# Mutating a nanobody against a Streptomyces ATP-binding protein

The target was an ATP-binding protein from Streptomyces: MRGVPARAAEARNFVHDLLHRTASPVDDLALVDALLVTTELVTNAQRHAGGLTGFTARIVDGYLELAVEDGSEHCPTAPAPRRPGTTGGYGWPLIQRLARTVDIALTATGKTIRVTLPL

Starting nanobody (numbered sequentially, not by an antibody scheme): QVQLQESGGGLEQAGDSLRLSCAASGLTDDSYTMGWFRQAPGKEREFVAYIYISGGTTYYTNSVKGRFTISRDNAKNTVYLQMNSLKPEDTAVYYCARQKEPSLSEKESRYAYWGQGTQVTVSS

Co-folded model of the target and the binder:
């Protein structure tokens, strides 16, 4: 999957920069969770949906809002069975466990997955 | 108020290089995404490249990847598009644009501020 690690790293850097610029200190666990969810959202968009077309992050009312856009109208489902010995998260279920809200909207050219996380 | 001014357009032959500049004024924050878009005659305006100013992250549409480079001059509040190995299909009016809220997005709707455009013409 060419480009997937680079796009996730770019998004993580964007989120890290955003959270670093906030006036209030962000808890270390909240930062780790934000970066994990960012990685899973971007990786999902790159792997399954014909590529990431947009990524946004902003702080709204003390929550981090993340959104990914891609070119697929297919909604995320339960992940395929993990192969033995791999480390890493259970993509979509991890997002659902860590997120306060998850919203999926179909667009004319694909979909947007919007997630909020507590800070 | 944010103001954007493109310059550097012109007439080139296929295979040549050209550098476009976008000078920005009225900025009060250094956390922006700036982009280049282009519009060929009879076509819709399309994304070319963006740069997230604070982090230096860049992204390119596939048709220009490897030929075009977007960059920023730290001191001049100016974004550049270096266009190498020009092709006739690169002929277009080139616009620079800035997002109101920064994002990593190629979507035109994310860009709130636009220059007037500069013409690039590439002959075979």
């Amino acid at each position: 999957m060419r480009g997937v690690p680079a796009r996730a790293a770019e998004a993580r850097n964007f989120v890290h920069d955003l959270l670093h610029r906030t006036a209030s200190p962000v808890d270390d666990l909240a930062l780790v969770d934000a970066l994990l969810v960012t990685t899973e959202l971007v990786t999902n968009a790159q792997r399954h949906a014909g590529g990431l077309t947009g990524f946004t992050a902003r702080i709204v009312d003390g929550y981090l809002e993340l959104a990914v856009e891609d070119g697929s109208e297919h909604c995320p489902t339960a992940p395929a069975p993990r192969r033995p010995g791999t480390t890493g998260g259970y993509g979509w279920p991890l997002i659902q466990r860590l997120a306060r809200t998850v919203d999926i909207a179909l667009t004319a050219t694909g979909k947007t997955i919007r997630v909020t996380l507590p800070l | 108020q944010v103001q954007l001014q493109e310059s550097g357009g012109g007439l080139e032959q296929a295979g040549d290089s050209l550098r476009l500049s976008c000078a920005a004024s009225g900025l009060t924050d250094d956390s922006y995404t700036m982009g280049w878009f282009r519009q060929a005659p009879g076509k819709e305006r399309e994304f070319v490249a963006y740069i997230y100013i604070s982090g230096g992250t860049t992204y390119y549409t596939n048709s220009v990847k490897g030929r075009f480079t977007i960059s920023r001059d730290n001191a001049k509040n100016t974004v550049y598009l270096q266009m190498n190995s020009l092709k006739p299909e690169d002929t277009a009016v080139y616009y620079c644009a800035r997002q109101k809220e920064p994002s990593l997005s190629e979507k035109e709707s994310r860009y709130a501020y636009w220059g007037q455009g500069t013409q690039v013409t590439v002959s075979s």

All structures and binding effects described here were computed, not measured.

## Round 1: G55R

The CDR2 mutation G55R was predicted to strengthen binding. Gly55 had no consistent contact with the target, whereas Arg55 lay against target Asn13 and formed a salt bridge with target Asp17. Those residues sit about a helical turn apart, so a long, positive side chain could reach both, which probably explained the gain.

Elsewhere, binder Tyr50 picked up a hydrogen bond to target Glu10, and binder Arg110 came near the similarly charged target Arg114. This variant became the working design.

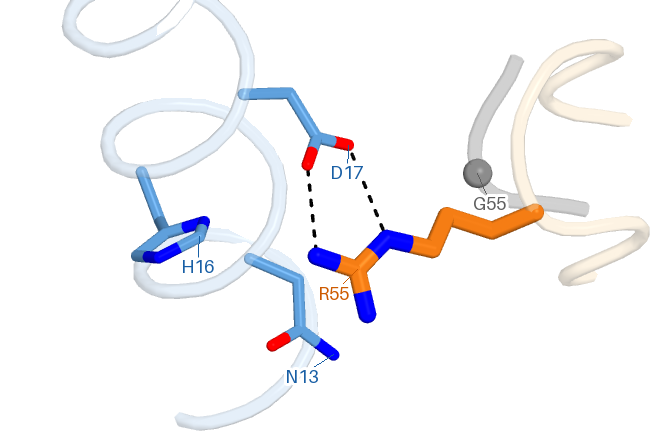
G55R beside target Asn13, His16 and Asp17, with the old side chain in gray, the new one in orange and target residues in blue. These views use one predicted model apiece and draw its polar contacts as dashes; the discussion ignores those that don't recur across predictions.

## Round 2: S54A

With S54A, predicted binding was essentially unchanged. In the starting nanobody, this CDR2 serine had hydrogen-bonded to target Asp17 and Arg21, but in the working design it had no persistent partner. Alanine only grazed those residues, suggesting that the hydroxyl was dispensable here. The mutation was not kept.

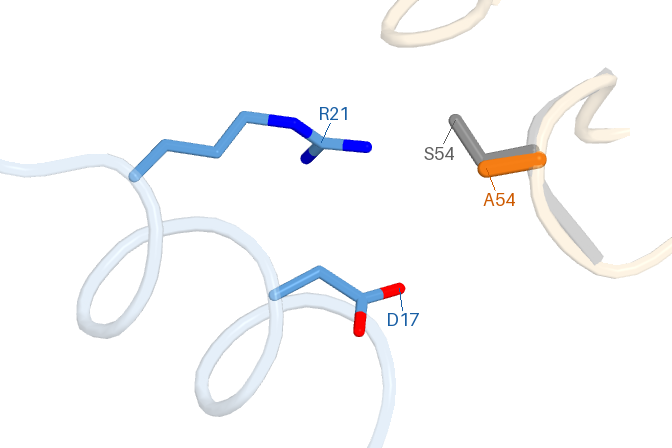
S54A with target Asp17 and Arg21.

## Round 3: P102R+K107L+R110Y

Predicted affinity was higher with P102R+K107L+R110Y, all in CDR3. Arg102 kept the proline's contact with target Phe14 and added a main-chain hydrogen bond to the backbone of target Ala57. Proline lacks an amide hydrogen and restricts the chain, so replacing it may have helped the loop pair with that strand.

Lys107 had touched target Glu69 and hydrogen-bonded to target Thr109, while Leu107 rested against target Thr53 and Glu69. Arg110 had contacted target Thr56 and formed a salt bridge with Glu69, but it also sat near target Arg114. Tyr110 hydrogen-bonded to Glu69 and lay against target Gly54, without that potential repulsion. Binder Asp30 also regained the salt bridge to target Arg21 seen in the starting nanobody.

Any of the mutations could have supplied the benefit, and all were carried forward.

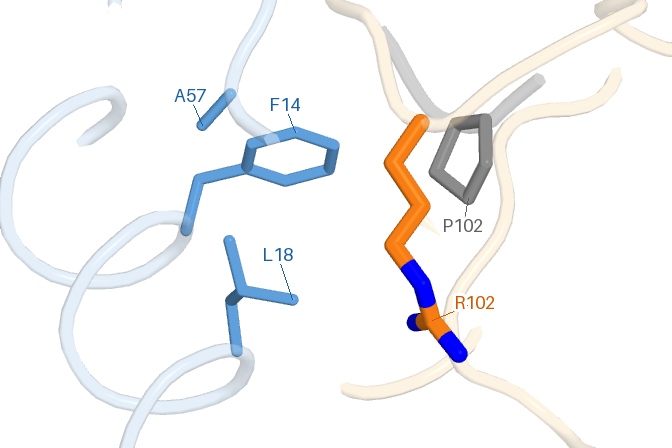
P102R with target Phe14, Leu18 and Ala57.

## Round 4: R55N+S103F+Y110N

R55N+S103F+Y110N was computed to be strongly unfavorable. The variant could not be placed reliably on the target, so only the old contacts offered clues. Asn55 lacked the charge for the salt bridge to target Asp17, and Asn110 lacked the ring and reach of the tyrosine that had met target Gly54 and Glu69. Phe103 added considerable bulk where serine had fitted against target Thr56. These possible costs could not be separated, and the working design stayed as it was.

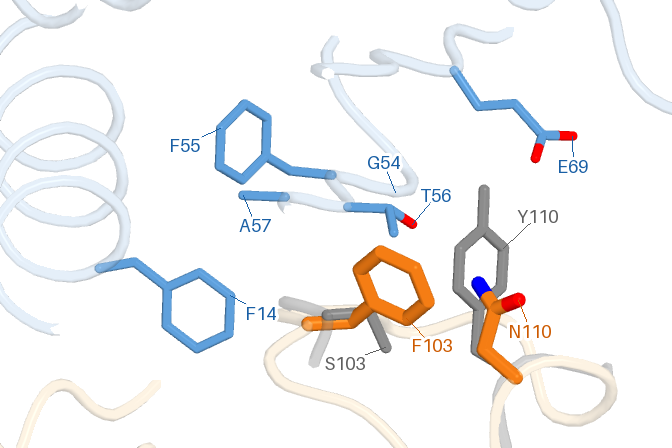
S103F and Y110N overlaid on the working design's pose, with target Phe14, Gly54 to Ala57, and Glu69.

## Round 5: E106S+L107Y

Predicted binding was sharply reduced by E106S+L107Y, and the pair was dropped. In CDR3, Glu106 had leaned on target Thr53 and bonded to it backbone to backbone, while Leu107 had touched target Thr53 and Glu69. No dependable binding geometry emerged for the variant. Serine can in principle make the same backbone bond, so lost side-chain packing or crowding by the larger tyrosine were plausible explanations.

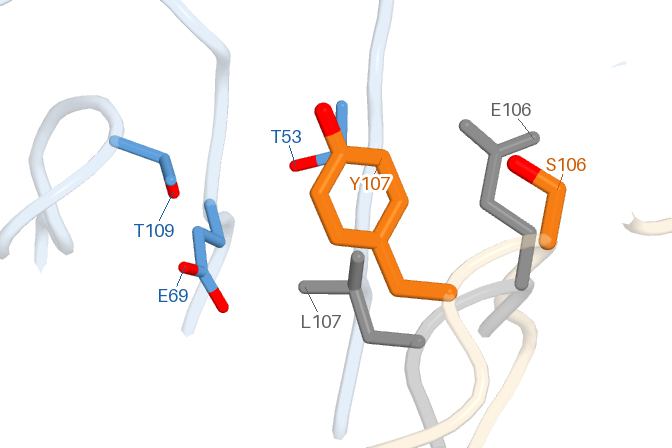
E106S and L107Y near target Thr53, Glu69 and Thr109.

## Round 6: S109E

The predicted effect of S109E was large and negative. Ser109 in CDR3 had no regular target contact, but glutamate put a negative charge near target Glu69, and binder Tyr110 lost its contact with target Gly54. A new salt bridge between binder Glu101 and target Arg58 did not make up the difference. Charge repulsion may have unsettled this end of the loop, and serine was retained.

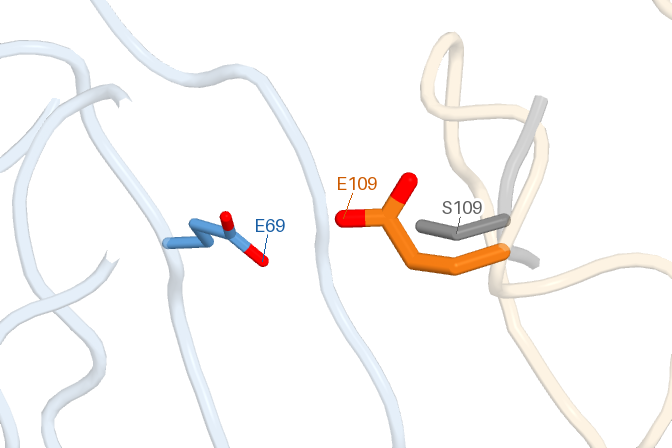
S109E with target Glu69.

## Round 7: Q99D

Q99D, at the base of CDR3, gave lower predicted affinity. Neither glutamine nor aspartate made a lasting contact with the target, so the contacts did not explain the result. The working design was left alone.

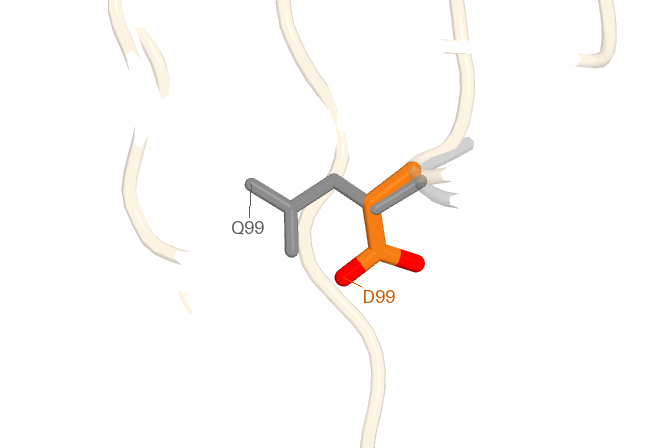
Q99D, with no target residue near enough to be drawn.

## Round 8: S103M+Y110D

S103M+Y110D was predicted to weaken binding greatly. The variant's placement was uncertain, leaving its contacts unknown. Methionine needed more room than the serine beside target Thr56. Aspartate removed the aromatic residue next to target Gly54 and replaced a hydrogen-bond partner of target Glu69 with a like charge. As in round 4, binder positions 103 and 110 changed together, so neither could be blamed alone. Both mutations were discarded.

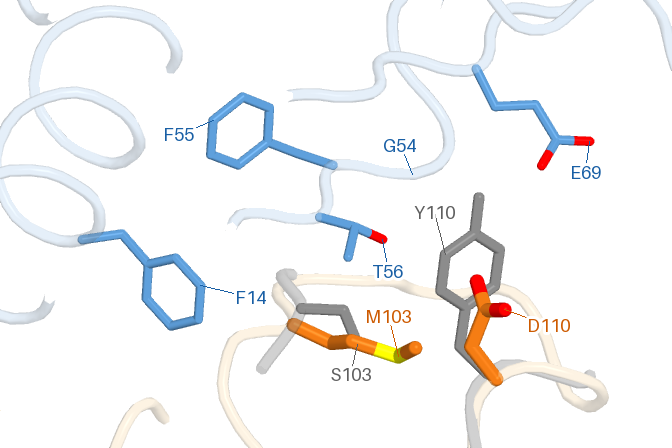
S103M and Y110D overlaid on the working design's pose, with target Phe14, Gly54 to Thr56, and Glu69.

## Round 9: M34I+S54A

Predicted binding was improved by M34I+S54A. Position 34 in CDR1 had no sustained target contact as either methionine or isoleucine. Ser54 was by now hydrogen-bonded to target Arg21, and alanine traded that bond for glancing contact with target Asp17 and Arg21.

Nothing in these contacts accounted for a gain. Residue 34 usually points into a nanobody's core, so isoleucine might have changed how the loops were supported. The neutral result for S54A in round 2 fitted that idea, although it came from a different background. Both mutations entered the working design.

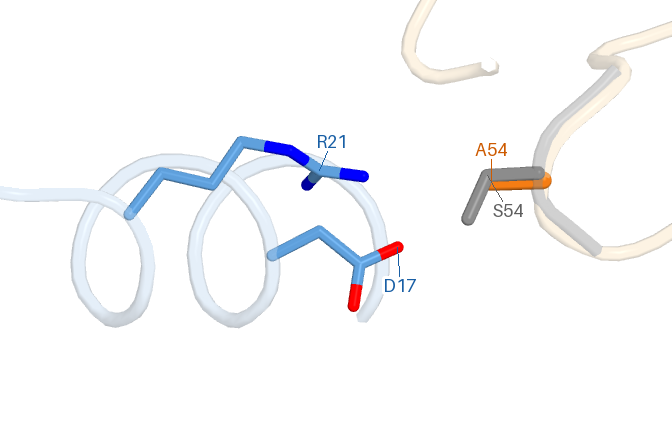
S54A alongside target Asp17 and Arg21.

## Round 10: S31G+Q99D

S31G+Q99D was computed to be favorable, and the pair was adopted. Ser31 in CDR1 had rested against target Arg21, whereas glycine only brushed target Phe14 and Arg21. Position 99 still had no steady partner on the target, but binder Tyr110 gained contact with target Thr56.

Glycine's small size and flexibility may have let the loops settle differently. Since Q99D alone had been unfavorable in round 7, either S31G outweighed its cost or the aspartate behaved differently in its new surroundings.

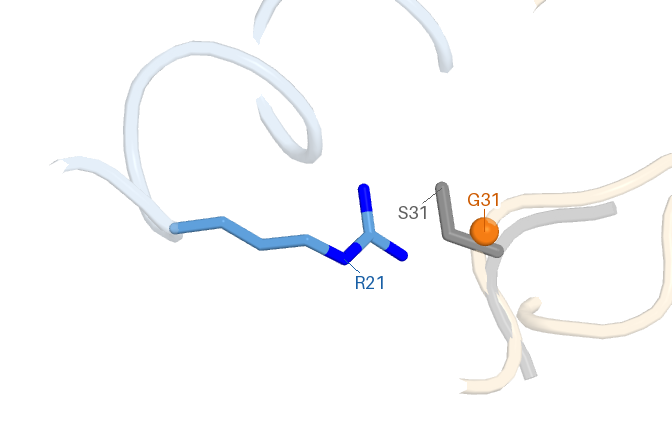
S31G with target Arg21.

## Round 11: E101D+L107T

For the CDR3 pair E101D+L107T, predicted affinity was lower. Position 101 made only marginal contact with target Arg58 before and after. Thr107 hydrogen-bonded to target Glu69 but gave up leucine's packing against target Thr53 and Glu69, and binder Tyr110 lost contact with target Gly54. The polar bond seemed a poor exchange for that packing, though E101D could also have contributed. Neither mutation was kept.

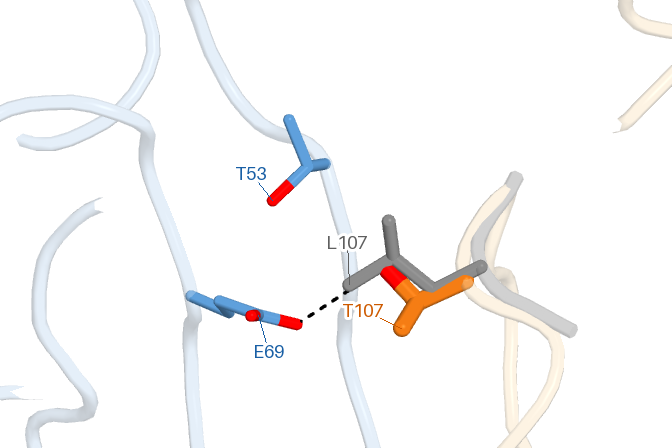
L107T with target Thr53 and Glu69.

## Round 12: Y52N+L104Q

Y52N+L104Q had a strongly negative predicted effect and was rejected. Tyr52 in CDR2 had lain against target Phe14 and hydrogen-bonded to target Asp17. Leu104 in CDR3 had bridged helix and strand, nestling among target Glu10, Phe14 and Phe55 while pairing with the Phe55 backbone. The variant yielded no trustworthy complex, but putting polar amides at both positions probably stripped hydrophobic cover from the Phe14 patch.

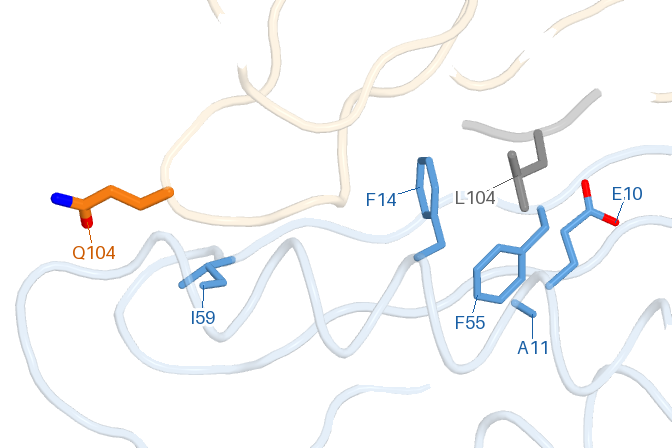
L104Q overlaid on the working design's pose, with target Glu10, Ala11, Phe14, Phe55 and Ile59.

## Round 13: Y50M

Predicted binding was greatly reduced by Y50M. Tyr50 in CDR2 had hydrogen-bonded to target Arg7 and Glu10, while methionine touched target Val4 instead. Binder Tyr59 gained contact with target Glu10, but binder Leu104 lost its own, and binder Tyr110 came away from target Gly54.

A tyrosine hydroxyl can both donate and accept hydrogen bonds, which suits an arginine and glutamate pair. Losing it apparently disturbed the fit as far away as CDR3. Tyr50 stayed.

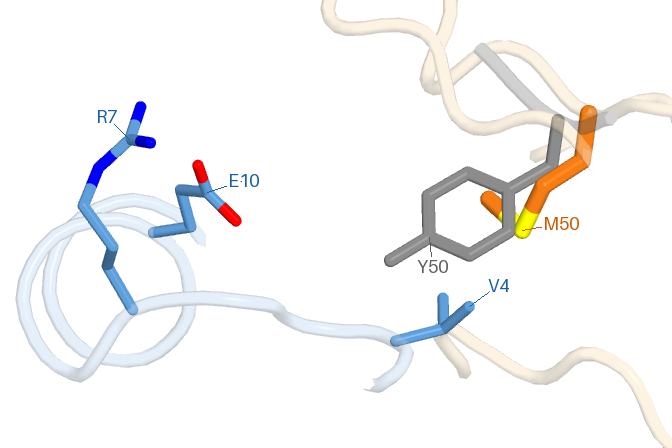
Y50M with target Val4, Arg7 and Glu10.

## Round 14: G31S+R55D

G31S+R55D was computed to be highly unfavorable. The restored Ser31 only skimmed target Arg21. Asp55 kept neither arginine's contact with target Asn13 nor its salt bridge to target Asp17, and binder Leu104 lost its packing against target Phe55. Charge reversal near Asp17 was the likelier cause, in line with round 1, but the reversion at position 31 may have added to it. The working design was retained.

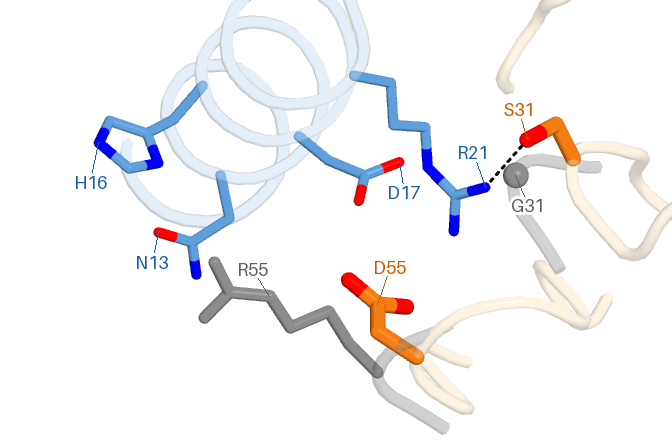
G31S and R55D with target Asn13, His16, Asp17 and Arg21.

## Round 15: R102I+S105T

Predicted affinity was much lower with R102I+S105T, which was not carried forward. Arg102 had contacted target Phe14 and the backbone of target Ala57, despite lying near the positive target Arg21. Ser105 had hydrogen-bonded to the backbone of target Thr53. Both replacements branch at the beta carbon and might have crowded CDR3 where it ran along the target strand, but the modelled complex was too uncertain to confirm this.

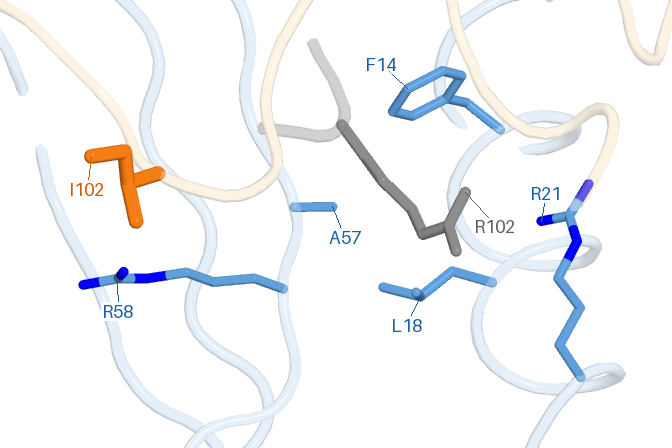
R102I overlaid on the working design's pose, with target Phe14, Leu18, Arg21, Ala57 and Arg58.

## Round 16: R55K+Y59I+S105G

R55K+Y59I+S105G was predicted to weaken binding severely, and no reliable bound arrangement was found. Lysine preserved the charge at position 55 but not the flat guanidinium group of the arginine that had engaged target Asn13 and Asp17. Isoleucine replaced the CDR2 tyrosine resting on target Arg7, and glycine removed the serine side chain bonded to the target Thr53 backbone. Any of these could have mattered, and the set was discarded.

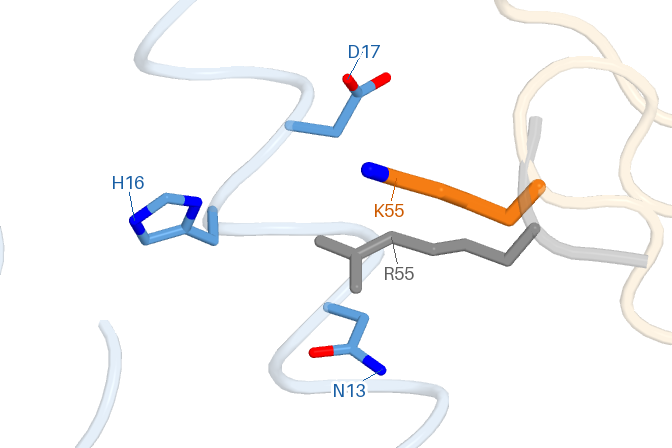
R55K with target Asn13, His16 and Asp17.

## The final design

The best design overall came from round 10 and carried S31G+M34I+S54A+G55R+Q99D+P102R+K107L+R110Y. Its predicted affinity was much higher than the starting nanobody's, and its interface was modelled with confidence.

Final sequence: QVQLQESGGGLEQAGDSLRLSCAASGLTDDGYTIGWFRQAPGKEREFVAYIYIARGTTYYTNSVKGRFTISRDNAKNTVYLQMNSLKPEDTAVYYCARDKERSLSELESYYAYWGQGTQVTVSS

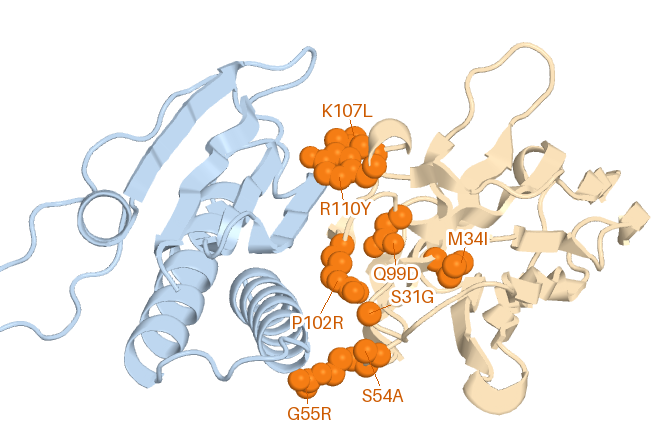
The whole final complex, with the target in pale blue, the binder in pale orange and side chains that differ from the start as orange spheres.

## What this target wants from a binder

Along the target helix, the predictions favored tyrosines and complementary charges. Binder Tyr50 hydrogen-bonded to target Arg7 and Glu10, supported by binder Tyr59 and Thr57, while binder Tyr52 engaged target Phe14 and Asp17. Binder Arg55 paired with target Asp17, and binder Asp30 with target Arg21. Tyr50 and Arg55 had the clearest support, since single mutations tested them.

Along the target strands, the predictions favored a CDR3 that made backbone hydrogen bonds through positions 102, 104 and 106, to target Ala57, Phe55 and Thr53 respectively. The preferred loop had arginine at 102, small serines at 103 and 105, hydrophobic leucines at 104 and 107, and an uncharged tyrosine at 110 reaching target Glu69. These preferences came from combined mutations, so each was less certain individually.

The changes to avoid, by these predictions, were added negative charge near target Asp17 or Glu69, loss of the hydrogen-bonding tyrosine at binder position 50, polar replacements for the CDR3 leucines, and extra bulk or branching where that loop ran closely along the target strand.